The target was a DUF4326 domain-containing protein from Rhodobacterales.

Target sequence: MSPKRIQMTRQKPWRHEHPDAVIVARPSKWGNPFKIGAARCSRRGGTYLEERVKDAETAVRFFRDMLSYQKRPYPSQEEIAAELRGRDLACWCPLDQPCHADVLLELANRDA

Starting nanobody, numbered sequentially along the chain: QVQLVESGGGLVQAGDSLRLSCAASGLDESTFAEGWFRQAPGREREFVASIFIGTGNTYGTDSVKGRFAISRDNAKNTMYLQMNSLKPEDTAVYYCAALGLTPTNEPEAYWGQGTQVTVSS

Here is the predicted structure of the unmutated complex.
């Protein structure tokens, strides 16, 4: 079956049903750097972009835009394919909301 | 080392236009976006507009939509802010910023020195 996004919850033992899923939530290296809500500080020159990521759609759009240019330290396209192809991806995001895991699913399973 | 230099600020009348420039040097592979922020006396620094380098997608705060336009010349590593229909409340020090990822996958900003924009009524 096609790989899919899995929602993690504390109320249900999702891992028992999906033992092979890869966690893509923070603090994993697969996390989305763009958090919904206020960015409160940066260690090296003040807060990064004062504009708050207002919703899930914005967080995912920023993630996709970042990946179109940034080379590192986020995992490369080669690493995404090598490690995530064919794997279900687990994140906290509700399944009815946009999630950066959907971007990773797309990139990892793209035909060459 | 990342260095950002703003220019183009000045004193203008309400309704005038100005174009700010931000020349960047030392950007590395972790950089993915740039933006403009501003700070008026006694107020917190606020976001104005940003541009993602790879896609050219832009984002701007509501108070400047329709009046300010951000753009970037990727070959020159120079970002611009075209400011039209300026108002006295646009008076501030304008800072350019570059956004990159830290090794721990967190966004981090580098700031320029700022350029003063003063709009008189």
């Amino acid at each position: 079956m096609s790989p899919k996004r899995i929602q993690m919850t504390r109320q249900k033992p999702w891992r028992h049903e999906h033992p092979d899923a890869v966690i893509v939530a923070r603090p994993s290296k697969w996390g989305n750097p763009f958090k919904i809500g206020a960015a409160r500080c940066s260690r090296r020159g003040g807060t990064y972009l004062e504009e708050r990521v207002k919703d899930a759609e914005t967080a995912v759009r920023f993630f996709r835009d970042m990946l179109s240019y940034q080379k590192r330290p986020y995992p490369s396209q080669e690493e995404i394919a090598a490690e995530l192809r064919g794997r279900d991806l687990a994140c906290w995001c509700p399944l009815d909301q946009p999630c950066h895991a959907d971007v990773l699913l797309e990139l990892a399973n793209r035909d060459a | 080392q990342v260095q950002l230099v703003e220019s183009g600020g000045g004193l203008v009348q309400a309704g005038d236009s100005l174009r700010l420039s931000c020349a960047a040097s030392g950007l590395d592979e972790s950089t993915f976006a740039e933006g403009w922020f501003r700070q008026a006396p006694g107020r917190e620094r606020e976001f104005v507009a940003s541009i993602f380098i790879g896609t050219g997608n832009t984002y701007g705060t509501d108070s400047v939509k329709g009046r300010f336009a951000i753009s970037r010349d990727n070959a020159k590593n120079t970002m611009y802010l075209q400011m039209n229909s300026l108002k006295p409340e646009d008076t501030a020090v304008y800072y350019c910023a570059a956004l990159g990822l830290t090794p721990t996958n967190e966004p981090e900003a580098y700031w320029g020195q700022g350029t003063q924009v003063t709009v008189s009524s």

All structures and binding outcomes described here were predicted computationally, and none was measured in an experiment.

## Trial 1: T31I + G54T

T31I + G54T greatly reduced predicted binding. In the starting nanobody, T31 in CDR1 only grazed target Y69, and G54 in CDR2 lay at the edge of target S68 and Y69. The variant had no reliable pose, so its contacts could not be read. Glycine fits tight spaces and backbone turns that a branched threonine may not, but this trial could not separate the two mutations. The starting design remained the parent sequence.

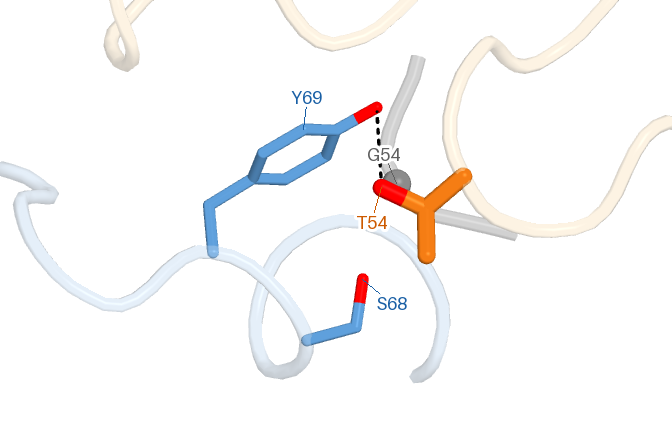
G54T is shown beside target S68 and Y69, with the old residue in gray, the new side chain in orange and target residues in blue. Throughout, dashed lines are the polar contacts of just the one model drawn; a bond that most other predictions lack is treated as absent in the text.

## Trial 2: Y59L

With Y59L, the nanobody was a much poorer predicted binder and was set aside. Y59, in CDR2, had hydrogen-bonded to target R61 and D65 while packing against R61 and F62. Leucine kept only the contact with F62. Its side chain cannot form hydrogen bonds, which suggested that a purely hydrophobic residue was a poor match for this partly charged surface.

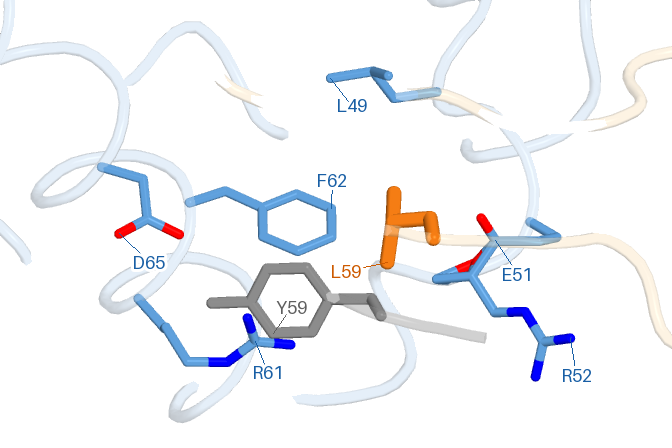
Y59L is shown with target E51, R61, F62 and D65.

## Trial 3: L101T

L101T scored far below the parent sequence and was dropped. In CDR3, L101 had rested against target P33, M66 and P73, a nonpolar group well suited to leucine. The model could not place the threonine variant with confidence. A shorter side chain bearing a hydroxyl probably covered this hydrophobic patch less well.

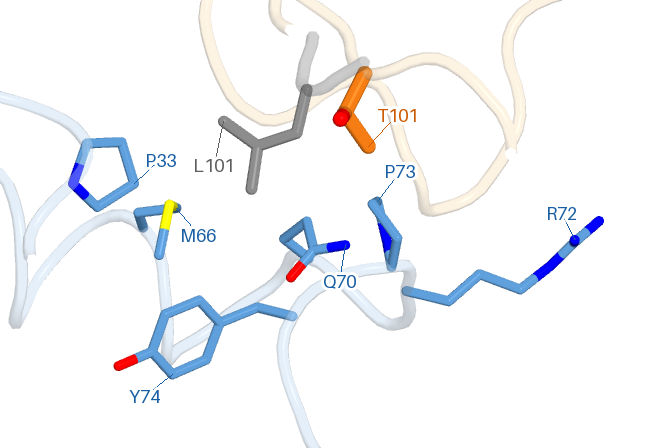
L101T, laid onto the parent sequence's pose, is shown with target P33, M66, P73 and Y74.

## Trial 4: G54E + P103L

The model judged G54E + P103L much less likely to bind. Binder G54 had only brushed target S68 and Y69, and P103 in CDR3 had made similarly faint contact with target P73. No dependable pose emerged to explain the result. Glycine and proline both influence backbone shape, so either mutation might have disturbed its loop. Neither was kept.

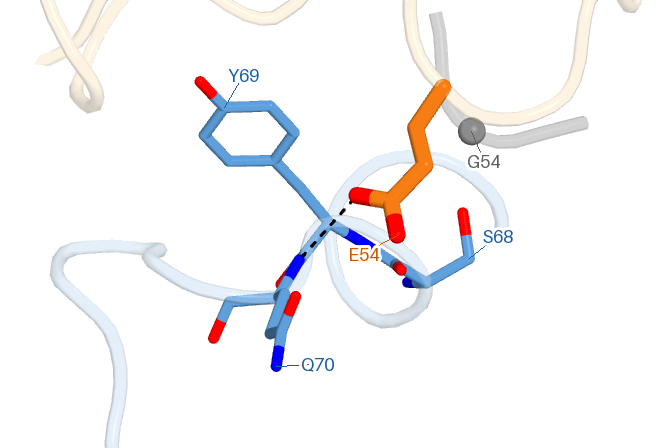
G54E is shown near target S68, Y69 and Q70.

## Trial 5: T31I + A33R

T31I + A33R improved predicted binding, and this CDR1 variant became the parent sequence. Binder I31 grazed target Y69 just as threonine had. A33 had made no consistent contact, whereas R33 reached target F62 and packed against it. Elsewhere, binder F52 lost its contact with target M66.

Arginine can lay its long side chain against an aromatic ring, and its positive charge may have suited the nearby target E50 and E51. The new contact made A33R the likelier contributor, although it was not tested alone. The result also showed that T31I could be tolerated, casting suspicion on G54T in trial 1.

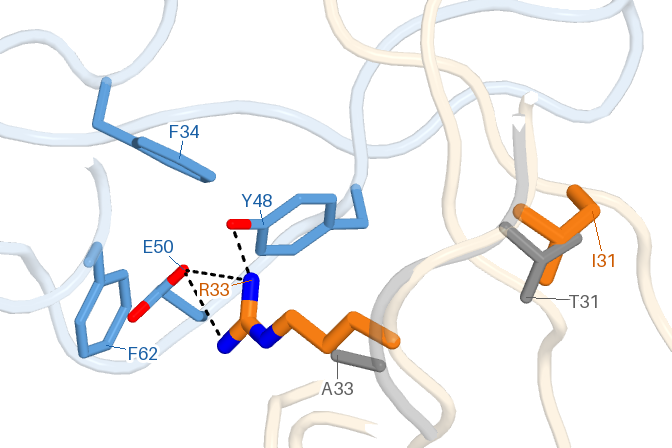
A33R and T31I are shown with target F34, Y48, E50 and F62.

## Trial 6: E29D + P107I

Adding E29D + P107I gave a better predicted binder, and both mutations were carried forward. In CDR1, the shorter D29 preserved the salt bridge and packing that E29 had made with target R72, though it did not pack on K71 in this model. In CDR3, P107 had packed only on target P33. I107 reached P33, F34 and L49 and formed a backbone hydrogen bond with L49.

Isoleucine offers a larger hydrophobic side chain than proline and frees the backbone from proline's ring, either of which might have helped. Nearby, binder L99 gained packing on target L49, and binder L101 on target Y74. Binder N105 lost a hydrogen bond to the backbone of target K29 and made one from its own backbone to target R26. The gain could not be assigned to one mutation.

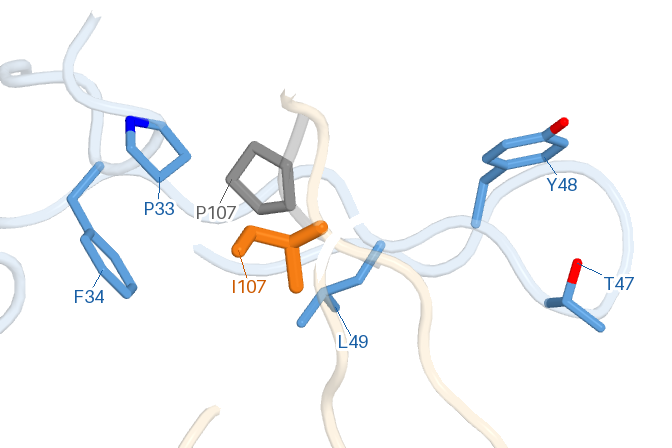
P107I is shown among target P33, F34, T47, Y48 and L49.

## Trial 7: N105F + I107Y

Predicted binding fell sharply with N105F + I107Y, so the parent sequence stayed. In CDR3, N105 had hydrogen-bonded to target R26 and the backbone of G31 and packed on P33. F105 packed on target G31, P33 and Y74 but made neither bond. Binder Y107 gave up isoleucine's contacts with target L49, instead hydrogen-bonding to the backbone of P33 and packing on F34, A39 and R40.

The pose shifted. Binder F32 gained contact with target Y69, but two salt bridges broke, from binder D29 to target R72 and from binder R33 to target E51. The two aromatic rings may have been too bulky to fit without displacing the nanobody.

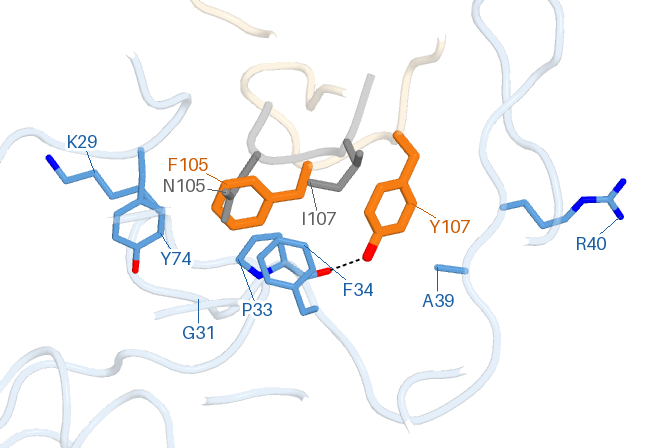
I107Y and N105F are shown with target G31, P33, F34, A39, R40 and Y74.

## Trial 8: S30W + G54I

The S30W + G54I variant was far less likely to bind, by the model, and was discarded. S30 in CDR1 had lightly touched target R72, and binder G54 had skimmed target Y69. Both mutations put large hydrophobic groups where small residues had been. Crowding was plausible, but the predicted pose was too uncertain to show it or to implicate either position.

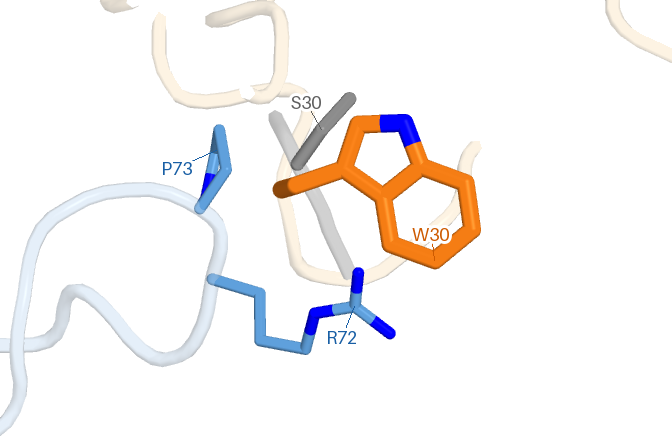
S30W is shown next to target R72 and P73.

## Trial 9: G54R + A109G

G54R + A109G made the nanobody a far poorer predicted binder, and neither mutation was retained. Binder R54 packed on target Y69, which glycine had hardly reached, but the neighboring I53 lost its own contact with that ring. In CDR3, A109 had formed a backbone hydrogen bond with target T47, while G109 only brushed target residues 46 to 49. Binder L99 also came away from target L49.

New packing by binder F32 on target Y69 and binder N105 on target Y74 evidently did not compensate. Arginine may have displaced its neighbor, and glycine's flexibility may have loosened CDR3.

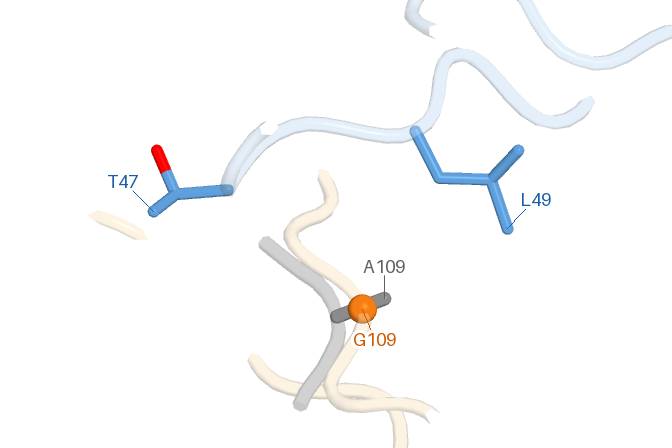
A109G is shown with target T47 and L49.

## Trial 10: L101Y

On its own, L101Y strongly reduced predicted binding and was rejected. Tyrosine packed on the same target residues as leucine: P33, M66, P73 and Y74. The differences lay elsewhere. Binder D29 lost its salt bridge to target R72, binder E106 lost one to target R26, and binder N105 traded its hydrogen bond to the backbone of target G31 for one to S28. The larger ring seemed to occupy the patch at the expense of the surrounding polar contacts.

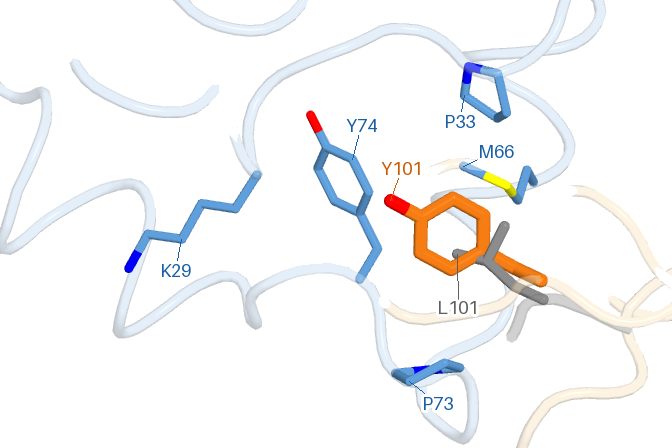
L101Y is shown with target K29, P33, M66, P73 and Y74.

## Trial 11: F52G + Y59D

Together, F52G + Y59D scored far below the parent sequence and went no further. In CDR2, F52 had packed on target F62 and D65, while Y59 had packed on target R61 and F62 and hydrogen-bonded to D65. The variant could not be positioned reliably. It removed both rings from this target helix and introduced a negative charge near target D65 and E51, and either change might have been costly.

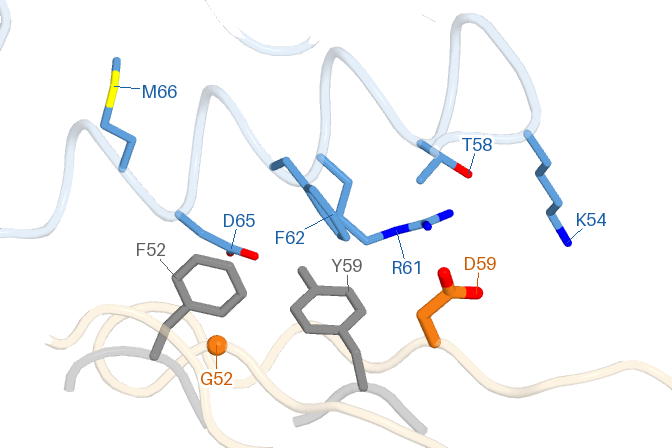
Y59D and F52G are shown with target R61, F62, D65 and M66.

## Trial 12: L101F

L101F left the nanobody much less likely to bind, according to the model, and leucine was kept. Phenylalanine still packed on target P33, M66 and P73 but missed Y74, and the pose moved. As with tyrosine, the salt bridge from binder D29 to target R72 and the hydrogen bond from binder N105 to target G31 disappeared. Since phenylalanine has no hydroxyl, the shared problem was probably the size or shape of the ring.

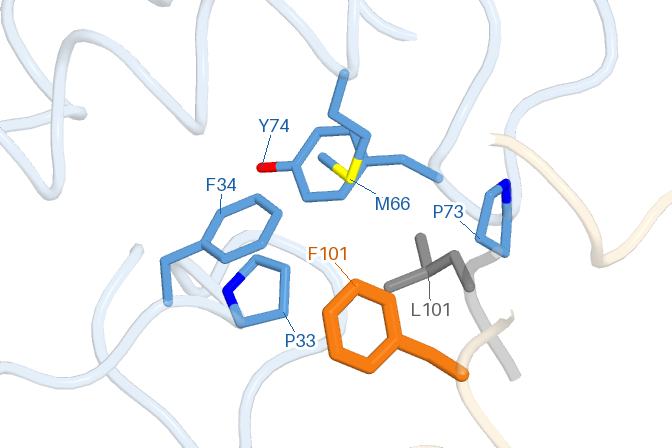
L101F is shown with target P33, F34, M66, P73 and Y74.

## Trial 13: G54M

Predicted binding was reduced by G54M, which was not adopted. Methionine packed on target Y69 where glycine had scarcely touched it, and binder N105 gained contact with target Y74. However, binder I53 lost target Y69 and binder L99 lost target L49, as in trial 9. This single mutation showed that replacing G54 could itself carry a cost, perhaps because a side chain there competed with I53 for the same tyrosine.

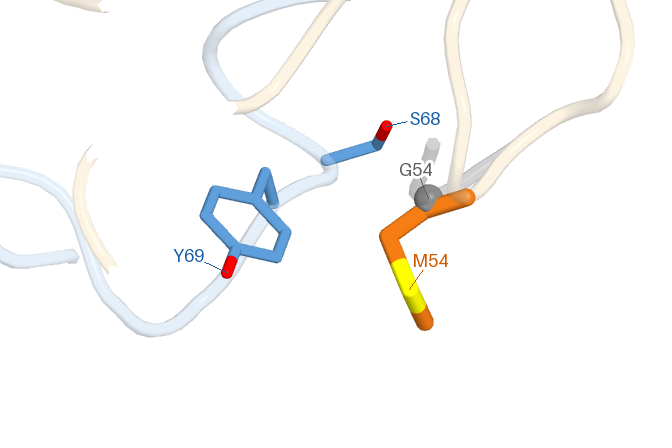
G54M is shown beside target S68 and Y69.

## Trial 14: Y59T

Y59T scored above the parent sequence and replaced it. Tyrosine had packed on target R61 and F62 and hydrogen-bonded to D65. Threonine kept the F62 contact but packed on target E51 and hydrogen-bonded to it. The pose shifted: binder R33 gained a salt bridge with target E50, and framework F37 moved from target C41 and L49 to Y48 and E50. Binder R45 also no longer lay close to the like-charged target R43.

Threonine could still donate a hydrogen bond, unlike the leucine tried on an earlier parent sequence, and its small size may have let the nanobody settle against the acidic pair.

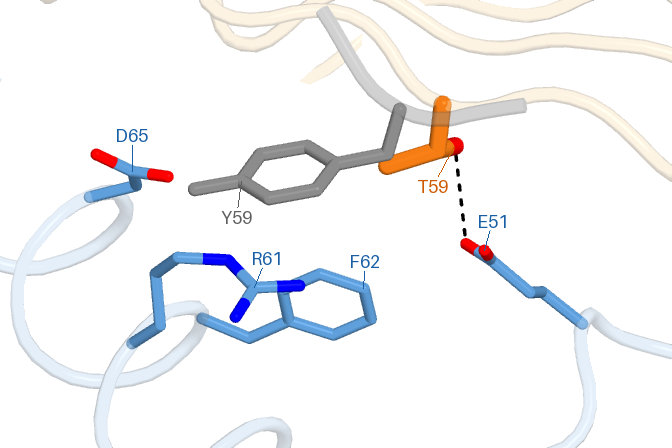
Y59T is shown with target E51, R61, F62 and D65.

## Trial 15: F52V + T102W

A large drop in predicted binding followed F52V + T102W, and the parent sequence was retained. Binder F52 had packed on target F62 and D65, and T102 in CDR3 had been in marginal contact with target P73. Valine may have left a gap, or tryptophan may have crowded the loop, but the model gave no trustworthy pose to distinguish these possibilities.

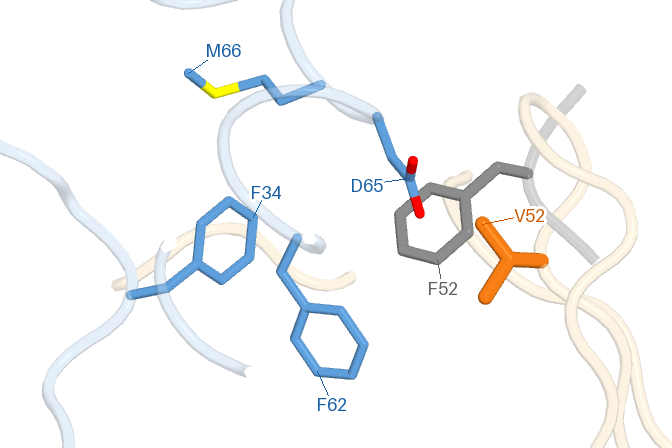
F52V is shown with target F34, F62, D65 and M66.

## Trial 16: D28A + F52M

D28A + F52M yielded a much poorer predicted binder and was not kept. D28 in CDR1 had just reached target R72, whereas alanine made no consistent contact. Binder M52 packed on target D65 but lost F62. The pose shifted, and although binder L99 gained packing on target L49, binder D29 lost its backbone hydrogen bond to target K71 and both its packing and salt bridge with R72. Removing a negative charge near R72, removing the ring beside F62, or both could have been responsible.

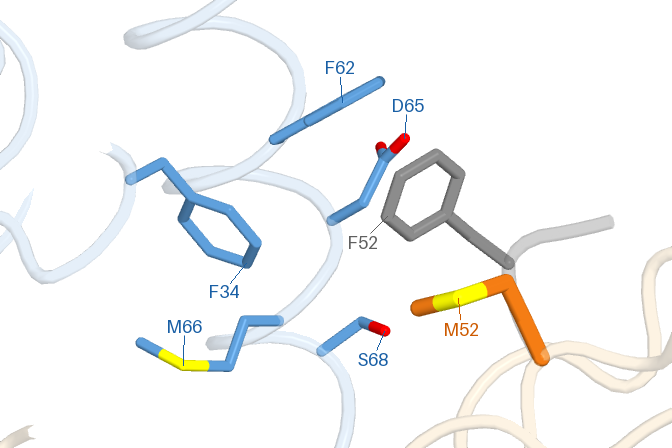
F52M is shown with target F34, F62, D65, M66 and S68.

## The final design

The best design came from trial 14 and carried E29D + T31I + A33R + Y59T + P107I. It scored far above the starting nanobody, and its interface was predicted with confidence.

Final sequence: QVQLVESGGGLVQAGDSLRLSCAASGLDDSIFREGWFRQAPGREREFVASIFIGTGNTTGTDSVKGRFAISRDNAKNTMYLQMNSLKPEDTAVYYCAALGLTPTNEIEAYWGQGTQVTVSS

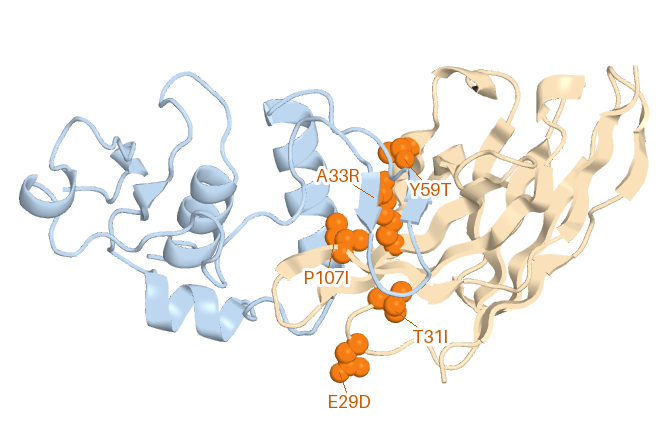
The whole final complex is shown with the target in pale blue, the binder in pale orange and side chains that differ from the start as orange spheres.

## What the predictions favored

The predictions favored medium-sized aliphatic side chains on the target's hydrophobic surface, with binder L101 against target P33, M66, P73 and Y74, and binder I107 against target P33 and F34. At binder position 101, threonine and aromatic rings were disfavored. Aromatic residues were retained at binder F32, against target F34, M66 and Q70, and at binder F52, against target F62, although F52 was only ever replaced alongside another mutation.

Around this core, the favored design matched charges, pairing binder D29 with target R72 and binder R33 with target E50 and E51. Binder position 59 did best with a small hydrogen-bond donor facing target E51, and binder T55 and N57 supplied hydrogen bonds to target D65. Framework residues, which were never varied, covered target Y48 and L49.

Glycine was preferred at binder position 54, leaving target Y69 to binder I53, since every variant that replaced it was a poorer predicted binder. More broadly, the predictions argued against added bulk that won a local contact while disrupting established ones, especially the salt bridge to target R72.